Target, a DUF86 domain-containing protein from Neisseriaceae: MKIDRRQDYLSHIRKAAQNAIDFNQGLLLSDFLADERTQQATVMSLLIVGEAAAKLVNDYPEFTEANAHIPWHSMRGMRNRIAHGYFDIDWTVVWQTVQTALPDLLDKLVDVRGLK

Starting binder, a nanobody (VHH): QVQLVESGGGLVQPGGSLRLSCAASGSISSDYIRGWYRQAPGKQRELVAHIATRGSTLYADSVKGRFTISRDNAKNTVYLQMNSLKPEDTAVYYCNEFDTSAVFSLGPDGSDYNSWGQGTQVTVSS

Folding the sequences together gives this model.
Amino acid sequence: MKIDRRQDYLSHIRKAAQNAIDFNQGLLLSDFLADERTQQATVMSLLIVGEAAAKLVNDYPEFTEANAHIPWHSMRGMRNRIAHGYFDIDWTVVWQTVQTALPDLLDKLVDVRGLK
Amino acid sequence: QVQLVESGGGLVQPGGSLRLSCAASGSISSDYIRGWYRQAPGKQRELVAHIATRGSTLYADSVKGRFTISRDNAKNTVYLQMNSLKPEDTAVYYCNEFDTSAVFSLGPDGSDYNSWGQGTQVTVSS
């Protein structure tokens, strides 16, 4: 019997997204741009989000197709971008993603369907 | 691509109010975050407030309780009501749209998912 990993991968996405938000709580862009430790912790959290999304796309395509309100393919692209294009990452966009797109992603994840 | 046009900036005394508008036109994303950033001379742009397609809002701590973001979907317009204005609110205010279907790619060409207006000056001065 195949173990269903969908809940596990979703839990990793939620936790990593929340971690990135928490690491950046109260930071202005200028604080983030000057804080290499927070930058690296943030990018590691985004890598986890992208990796879990990639697993869901690859292993559970019917689930991701049924939940198209979540940008699974863009999130998988994020994993690839971090792994293969790290030195070209725009840190302003990373900060903007954490401040705006990640809270929106967590909101969308409340509405996932097809788990049971 | 989306085009964003700001209006409503100006000179106002401390304690006063202004209402900024950001009209969007062009190609419509079904899933976006629109909002306001501001930039004072010699500083980086800072997030002020945003509103997502699903209606959730977020405010910078420095403006909570004083600023309100809202929208009129029929006009594709987002508003920023700014009350109890302080000299430290003086900045150029920029409208921004983040395409949430694309932004997580973190692609090197931000024009694919990150659109900016030209800005409107807000000056709070006695």
């Amino acid at each position: 019997m195949k173990i269903d990993r969908r809940q596990d991968y979703l839990s990793h996405i939620r936790k990593a997204a929340q971690n990135a938000i928490d690491f950046n709580q109260g930071l202005l862009l200028s604080d983030f741009l000057a804080d290499e430790r927070t930058q690296q912790a943030t990018v590691m959290s985004l890598l986890i989000v992208g990796e879990a999304a990639a697993k869901l796309v690859n292993d559970y395509p019917e689930f991701t197709e049924a939940n198209a309100h979540i940008p699974w393919h863009s999130m998988r692209g994020m994993r690839n971008r971090i792994a293969h294009g790290y030195f070209d990452i725009d840190w302003t966009v990373v900060w903007q993603t954490v401040q705006t797109a990640l809270p929106d992603l967590l909101d969308k994840l409340v509405d996932v369907r097809g788990l049971k | 691509q989306v085009q964003l046009v700001e209006s409503g900036g100006g000179l106002v005394q401390p304690g006063g109010s202004l209402r900024l508008s950001c009209a969007a036109s062009g190609s419509i994303s079904s899933d976006y975050i629109r909002g306001w950033y501001r930039q004072a001379p010699g500083k980086q742009r800072e997030l002020v407030a945003h509103i997502a397609t699903r209606g959730s809002t977020l405010y910078a701590d420095s403006v909570k309780g004083r600023f309100t973001i809202s929208r009129d979907n029929a006009k594709n317009t987002v508003y920023l009501q700014m009350n109890s204005l302080k000299p430290e609110d003086t900045a150029v205010y920029y409208c921004n749209e983040f395409d949430t279907s694309a932004v997580f790619s973190l692609g090197p060409d931000g024009s694919d998912y990150n659109s900016w207006g030209q800005g409107t000056q807000v000056t709070v001065s006695s």

The site is a mostly helical face of the target, running from P71 through the M78 and R81 region to the helical stretch from V93 to K108. The starting nanobody meets it with all three CDR loops and part of its framework. Residues are numbered sequentially along each chain, not by an antibody scheme, and every edit is to the binder. All structures and binding outcomes here are computed, not measured.

Q: True or false: the V103L mutant is predicted to bind the target better than the running best, which is the starting design.

A: True, by a wide margin. V103, in CDR3, only grazes target S74, T97 and A101. Leucine, one carbon longer, rests against target Q96, T97 and A101 and makes a backbone hydrogen bond to T97. The extra reach probably seats the loop better on this helix.

The whole pose shifts as well. Binder L47 and H50 now meet target Q96, and H50 hydrogen-bonds to target T100. Binder Y37 gives up target W95 and its hydrogen bond to Q96, and binder I33 leaves target D104. This mutant becomes the running best.

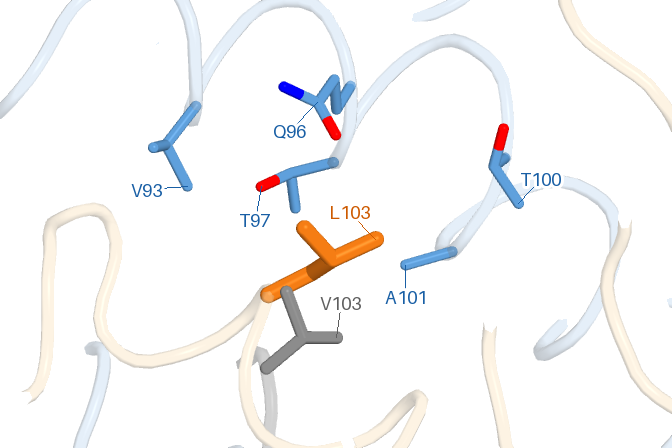
V103L beside target Q96, T97, T100 and A101, with the old side chain in gray, the new one in orange and target residues in blue. These views use one predicted model apiece and draw its polar contacts as dashes; the text counts only contacts that most of the models share.

Q: Is predicted binding diminished in the S105Q mutant?

A: Yes, sharply. S105 in CDR3 makes a backbone hydrogen bond to target R81, which the glutamine only brushes. Farther away, binder L47 and H50 lose their new contacts with target Q96 and T100, although binder R54 gains a salt bridge to target D111 and binder F98 reaches Q96. These scattered changes suggest that the longer side chain alters how the whole nanobody sits. The serine stays.

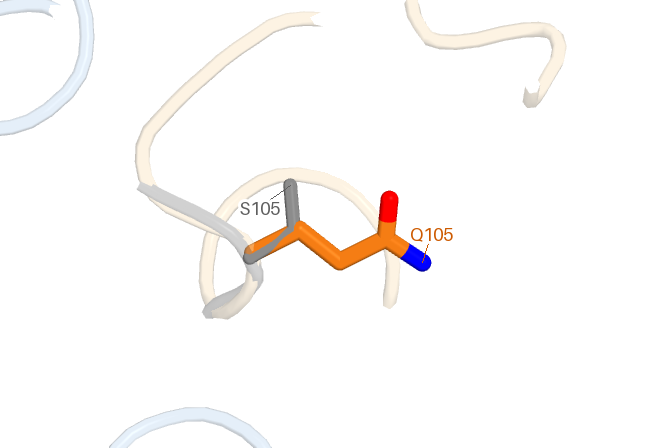
S105Q, with no target residue near enough to be drawn.

Q: Should F104Q go into an affinity-maturation round?

A: No; it is predicted to undermine binding severely. The ring of F104, in CDR3, lies among target P71, S74, M75, M78, T97 and A101. With glutamine there, the model cannot place the binder reliably. A flexible polar amide is probably a poor substitute for an aromatic ring against methionine, proline and alanine. The edit is dropped.

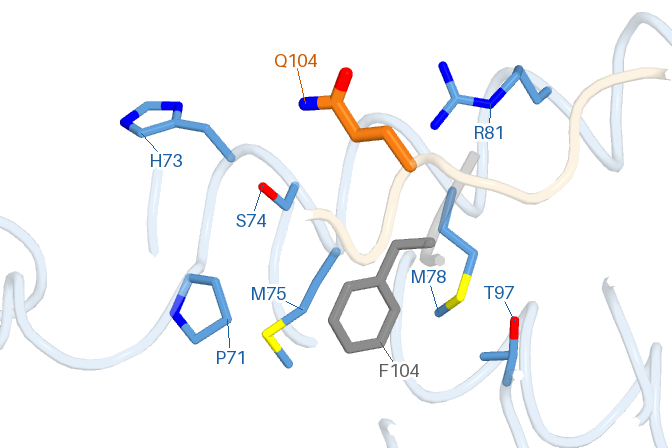
F104Q among target P71, S74, M75, M78 and T97.

Q: What is the expected affinity change for the F104S mutant?

A: A large decrease, again with no dependable bound structure. Serine is far too short to span the patch between target P71, M75, M78 and A101 that the ring covers. The two polar replacements, one long and one short, together suggest that this spot needs nonpolar bulk. F104 is kept.

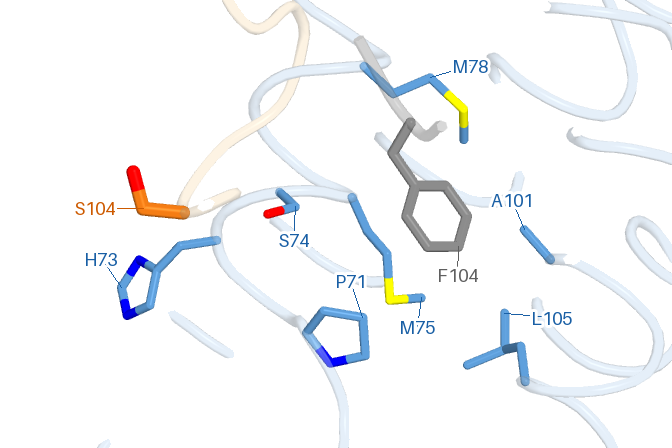
F104S, laid onto the earlier design's pose, near target P71, S74, M75, M78 and A101.

Q: True or false: the R54K/S101T/L103A mutant is predicted to outperform the running best.

A: False; it falls far short, and its pose is uncertain. In the running best, R54 in CDR2 forms salt bridges with target D104 and D107, S101 in CDR3 touches target P71, and L103 lies along target Q96, T97 and A101. Lysine keeps the charge but lacks arginine's forked head, threonine adds a branch, and alanine removes most of the leucine. Shortening L103 is a plausible cause, given the gain from lengthening that side chain, but the three edits cannot be separated. None is kept.

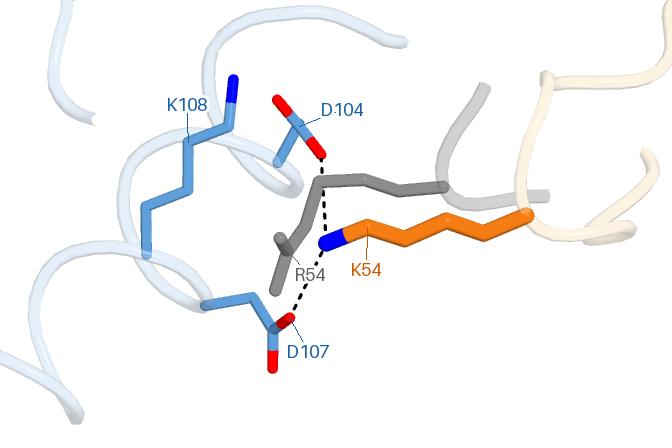
R54K near target D104, D107 and K108.

Q: Is binding predicted to be diminished in the S101G/L106V/G107M mutant?

A: Yes. All three edits are in CDR3. L106 fills a largely hydrophobic pocket formed by target L46, M78, I82, I89, V94 and T97. The shorter valine reaches only M78 and V94, though its backbone still hydrogen-bonds to that of target D90. Glycine at 101 all but lets go of target P71, while methionine at 107 adds contact with target R81, G85 and D88. The new contact may not make up for a partly emptied pocket, but no edit is tested alone here. The running best stands.

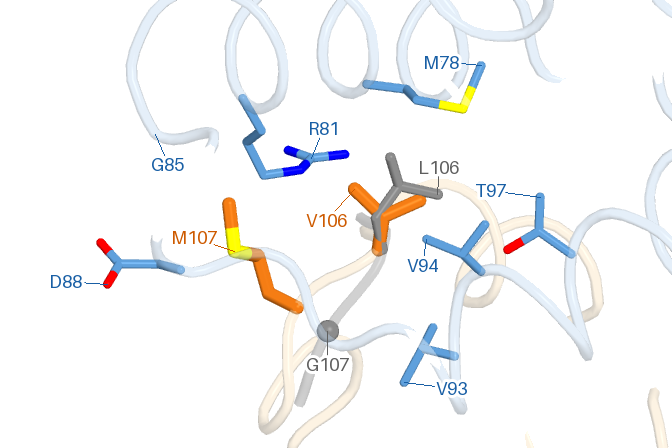
L106V and G107M near target M78, R81, G85, D88 and V94.

Q: Should T100I go into an affinity-maturation round?

A: Yes; the model expects it to boost binding. The binder's T100, in CDR3, has only glancing contact with target D104. Isoleucine sits against both D104 and target A101. It keeps threonine's branched shape but trades the hydroxyl for a larger hydrocarbon group, which likely covers the helix surface more closely. The edit joins V103L in the running best.

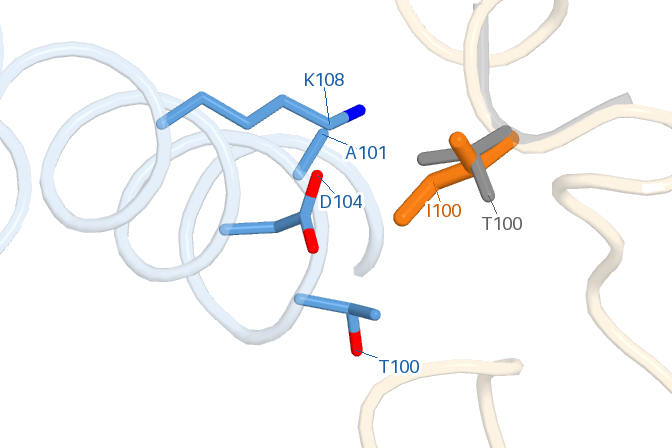
Binder T100I near target T100, A101, D104 and K108.

Q: What affinity change is expected for the S30D/P108L/N114M mutant?

A: An increase. P108 in CDR3 touches target D90, whereas leucine spreads across target R81, G85, D88 and I89, where it can meet nonpolar atoms such as those in the arginine's stalk. Neither position 30 in CDR1 nor position 114 in CDR3 has a lasting target contact, before or after. P108L is thus the likeliest source of the gain, though it is not isolated.

Binder S105 loses its backbone hydrogen bond to R81, so that bond appears dispensable and probably does not explain the S105Q result by itself. All three edits are carried forward.

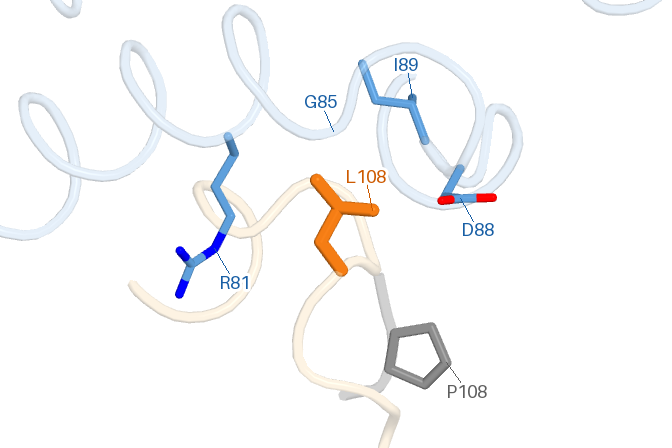
P108L, with the old binder laid onto the new pose, beside target R81, G85, D88 and I89.

Q: True or false: the I100H mutant is expected to bind better than the running best.

A: False; it is expected to bind less well. Binder I100 covers target T100, A101 and D104, and histidine retains only D104. Binder I33 also loses target T100 and binder F104 loses target T97, although binder L103 picks up T100. Like the original threonine, the polar ring seems to suit this surface less well than a branched hydrocarbon. Isoleucine remains.

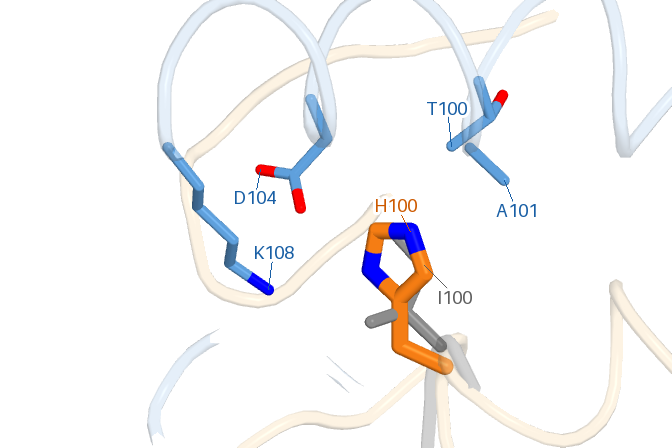
Binder I100H near target T100, A101, D104 and K108.

Q: Does the S56I/F104N/L106I mutant show diminished binding in the model?

A: Yes, greatly, and no trustworthy pose emerges. S56 in CDR2 only skims target T100 and P103, whereas F104 and L106 are both deeply engaged around target M78. Asparagine at 104 is another polar replacement for the ring, and the earlier results there suggest it could be enough to cause the loss. Isoleucine at 106 branches closer to the backbone than leucine and might fit differently, but its effect is unknown, as is that of S56I. All three are discarded.

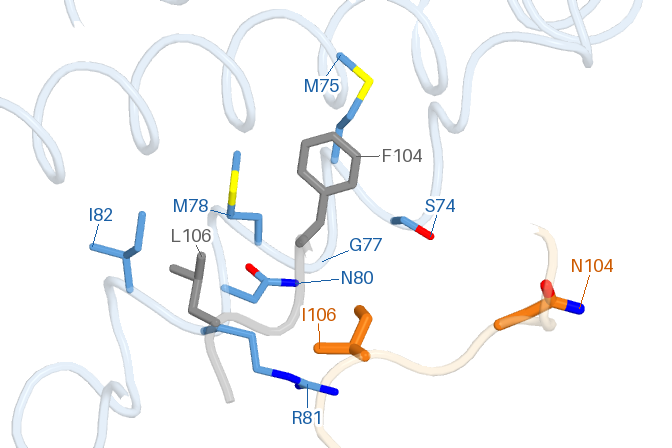
L106I and F104N, laid onto the earlier design's pose, near target S74, M75, M78, R81 and I82.

Q: Should S101A go into an affinity-maturation round?

A: It is optional; predicted binding is about the same. Serine and alanine at this CDR3 position both rest on target P71, so the hydroxyl seems to add little. The running best keeps its serine.

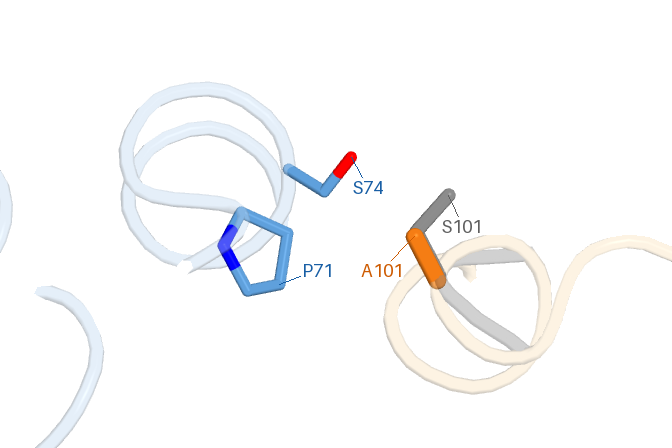
Binder S101A beside target P71 and S74.

Q: What is the expected affinity change for the Y32N/F98W/S105N mutant?

A: None to speak of. Position 32 in CDR1 makes no consistent target contact with either residue, and position 98 in CDR3 only grazes target Q96 with either ring. Asparagine at 105 lies closer against target R81 than serine does. Elsewhere, binder L103 gains target T100, while binder I33, I100 and F104 lose target T100, A101 and T97, respectively. Small gains and losses may cancel. In this combination, position 105 tolerates an amide shorter than glutamine. The edits are not adopted.

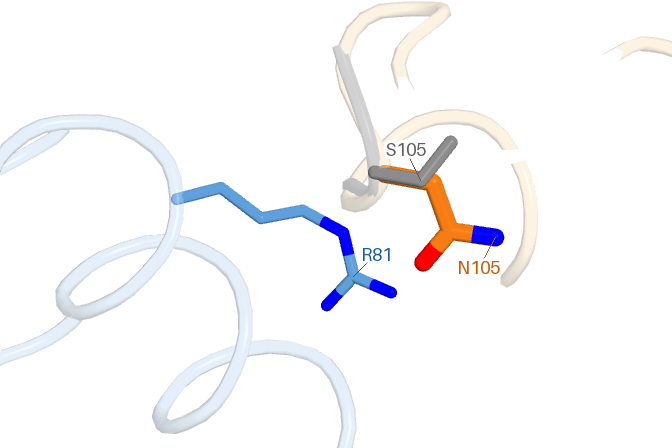
S105N beside target R81.

Q: True or false: the G107P mutant is predicted to outperform the running best.

A: False; it is predicted to do much worse. G107 in CDR3 sits at the edge of contact with target D90 and V93. Proline presses against V93, and binder F98 and F104 add contacts too. However, binder L47 and H50 lose their hold on target Q96 and T100, just as with S105Q. Glycine permits backbone angles that proline forbids, so the stiffer loop may tilt the rest of the nanobody out of place. Glycine is retained.

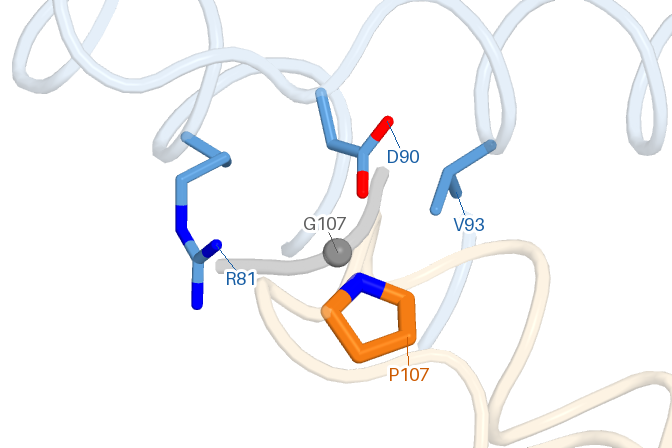
G107P near target R81, D90 and V93.

Q: Is predicted binding diminished in the S101Q/G107N/L108E mutant?

A: Yes. In CDR3, glutamine at 101 keeps target P71 and adds a hydrogen bond to target S74, while asparagine at 107 makes only faint contacts. Glutamate at 108 gives up leucine's contact with target R81, G85, D88 and I89 and brings a negative charge near target D90. Binder S105 regains its hydrogen bond to R81, but binder R54 comes close to the like-charged target K108, and binder F104 loses target T97. Lost packing and repulsion at binder position 108 offer a reasonable explanation, though losing the glycine could also matter. The running best is unchanged.

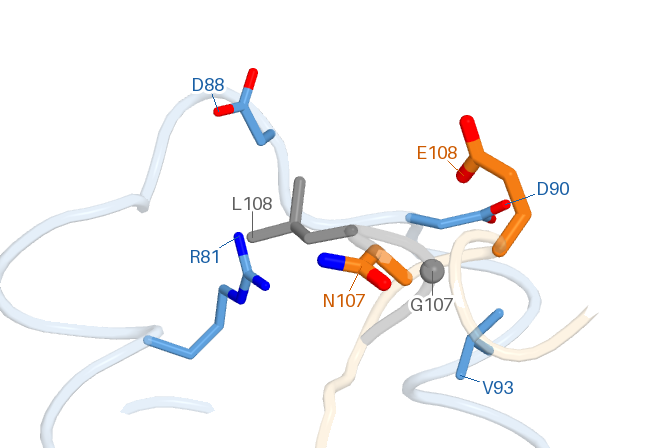
L108E and G107N, with the old binder laid onto the new pose, near target R81, D88, D90 and V93.

Q: Should L103H go into an affinity-maturation round?

A: No; it is predicted to weaken binding. Histidine in this CDR3 position keeps leucine's contacts with target Q96, T97 and A101, including the backbone hydrogen bond to T97. The only loss is between binder H50 and target Q96, so the contacts explain little. A flat, polar ring may simply fit less snugly against the same neighbors. Leucine stays.

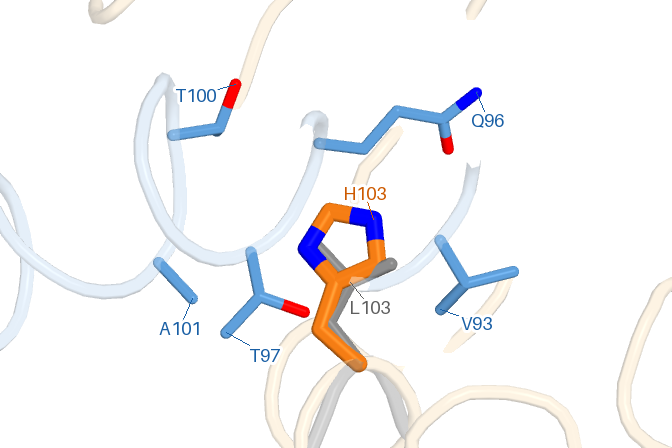
L103H beside target Q96, T97, T100 and A101.

The best design overall is S30D/T100I/V103L/P108L/N114M. It is predicted to bind far better than the starting nanobody, and its interface is modelled with confidence.

Its sequence: QVQLVESGGGLVQPGGSLRLSCAASGSISDDYIRGWYRQAPGKQRELVAHIATRGSTLYADSVKGRFTISRDNAKNTVYLQMNSLKPEDTAVYYCNEFDISALFSLGLDGSDYMSWGQGTQVTVSS

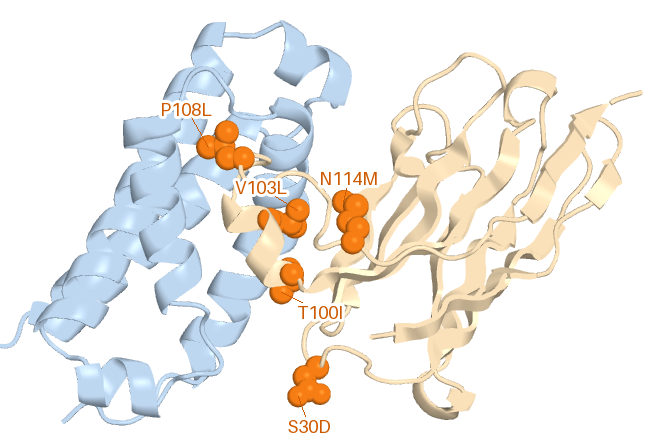
The final complex, with the target in pale blue, the binder in pale orange and the side chains that differ from the start as orange spheres.

Q: What does this target want from a binder?

A: The predictions favor a CDR3 that lays a row of hydrophobic side chains across the site. An aromatic ring at binder position 104 covers target P71, M75 and M78, and leucine at 106 fills the pocket around target I82, I89 and V94. Leucine at 103 and isoleucine at 100 lie along the target helix from Q96 to D104. Leucine at 108 covers target R81 and the G85 to I89 stretch, although the evidence for 106 and 108 comes only from combined edits.

Around this core, the preferred design keeps binder L47 and H50 against target Q96, with H50 hydrogen-bonded to target T100. Salt bridges join binder R54 to target D104 and D107, binder D31 to target K108, and binder D109 to target R81. Binder position 101 accepts serine or alanine.

The predictions argue against polar residues at binder position 104, histidine at 100 or 103, glutamine at 105 and proline at 107, where glycine is the safest choice. Less firmly, they disfavor shortening L106 or placing an acid at 108, near target D90. Added local contact does not appear to pay when it comes with the loss of L47 and H50 from the target helix.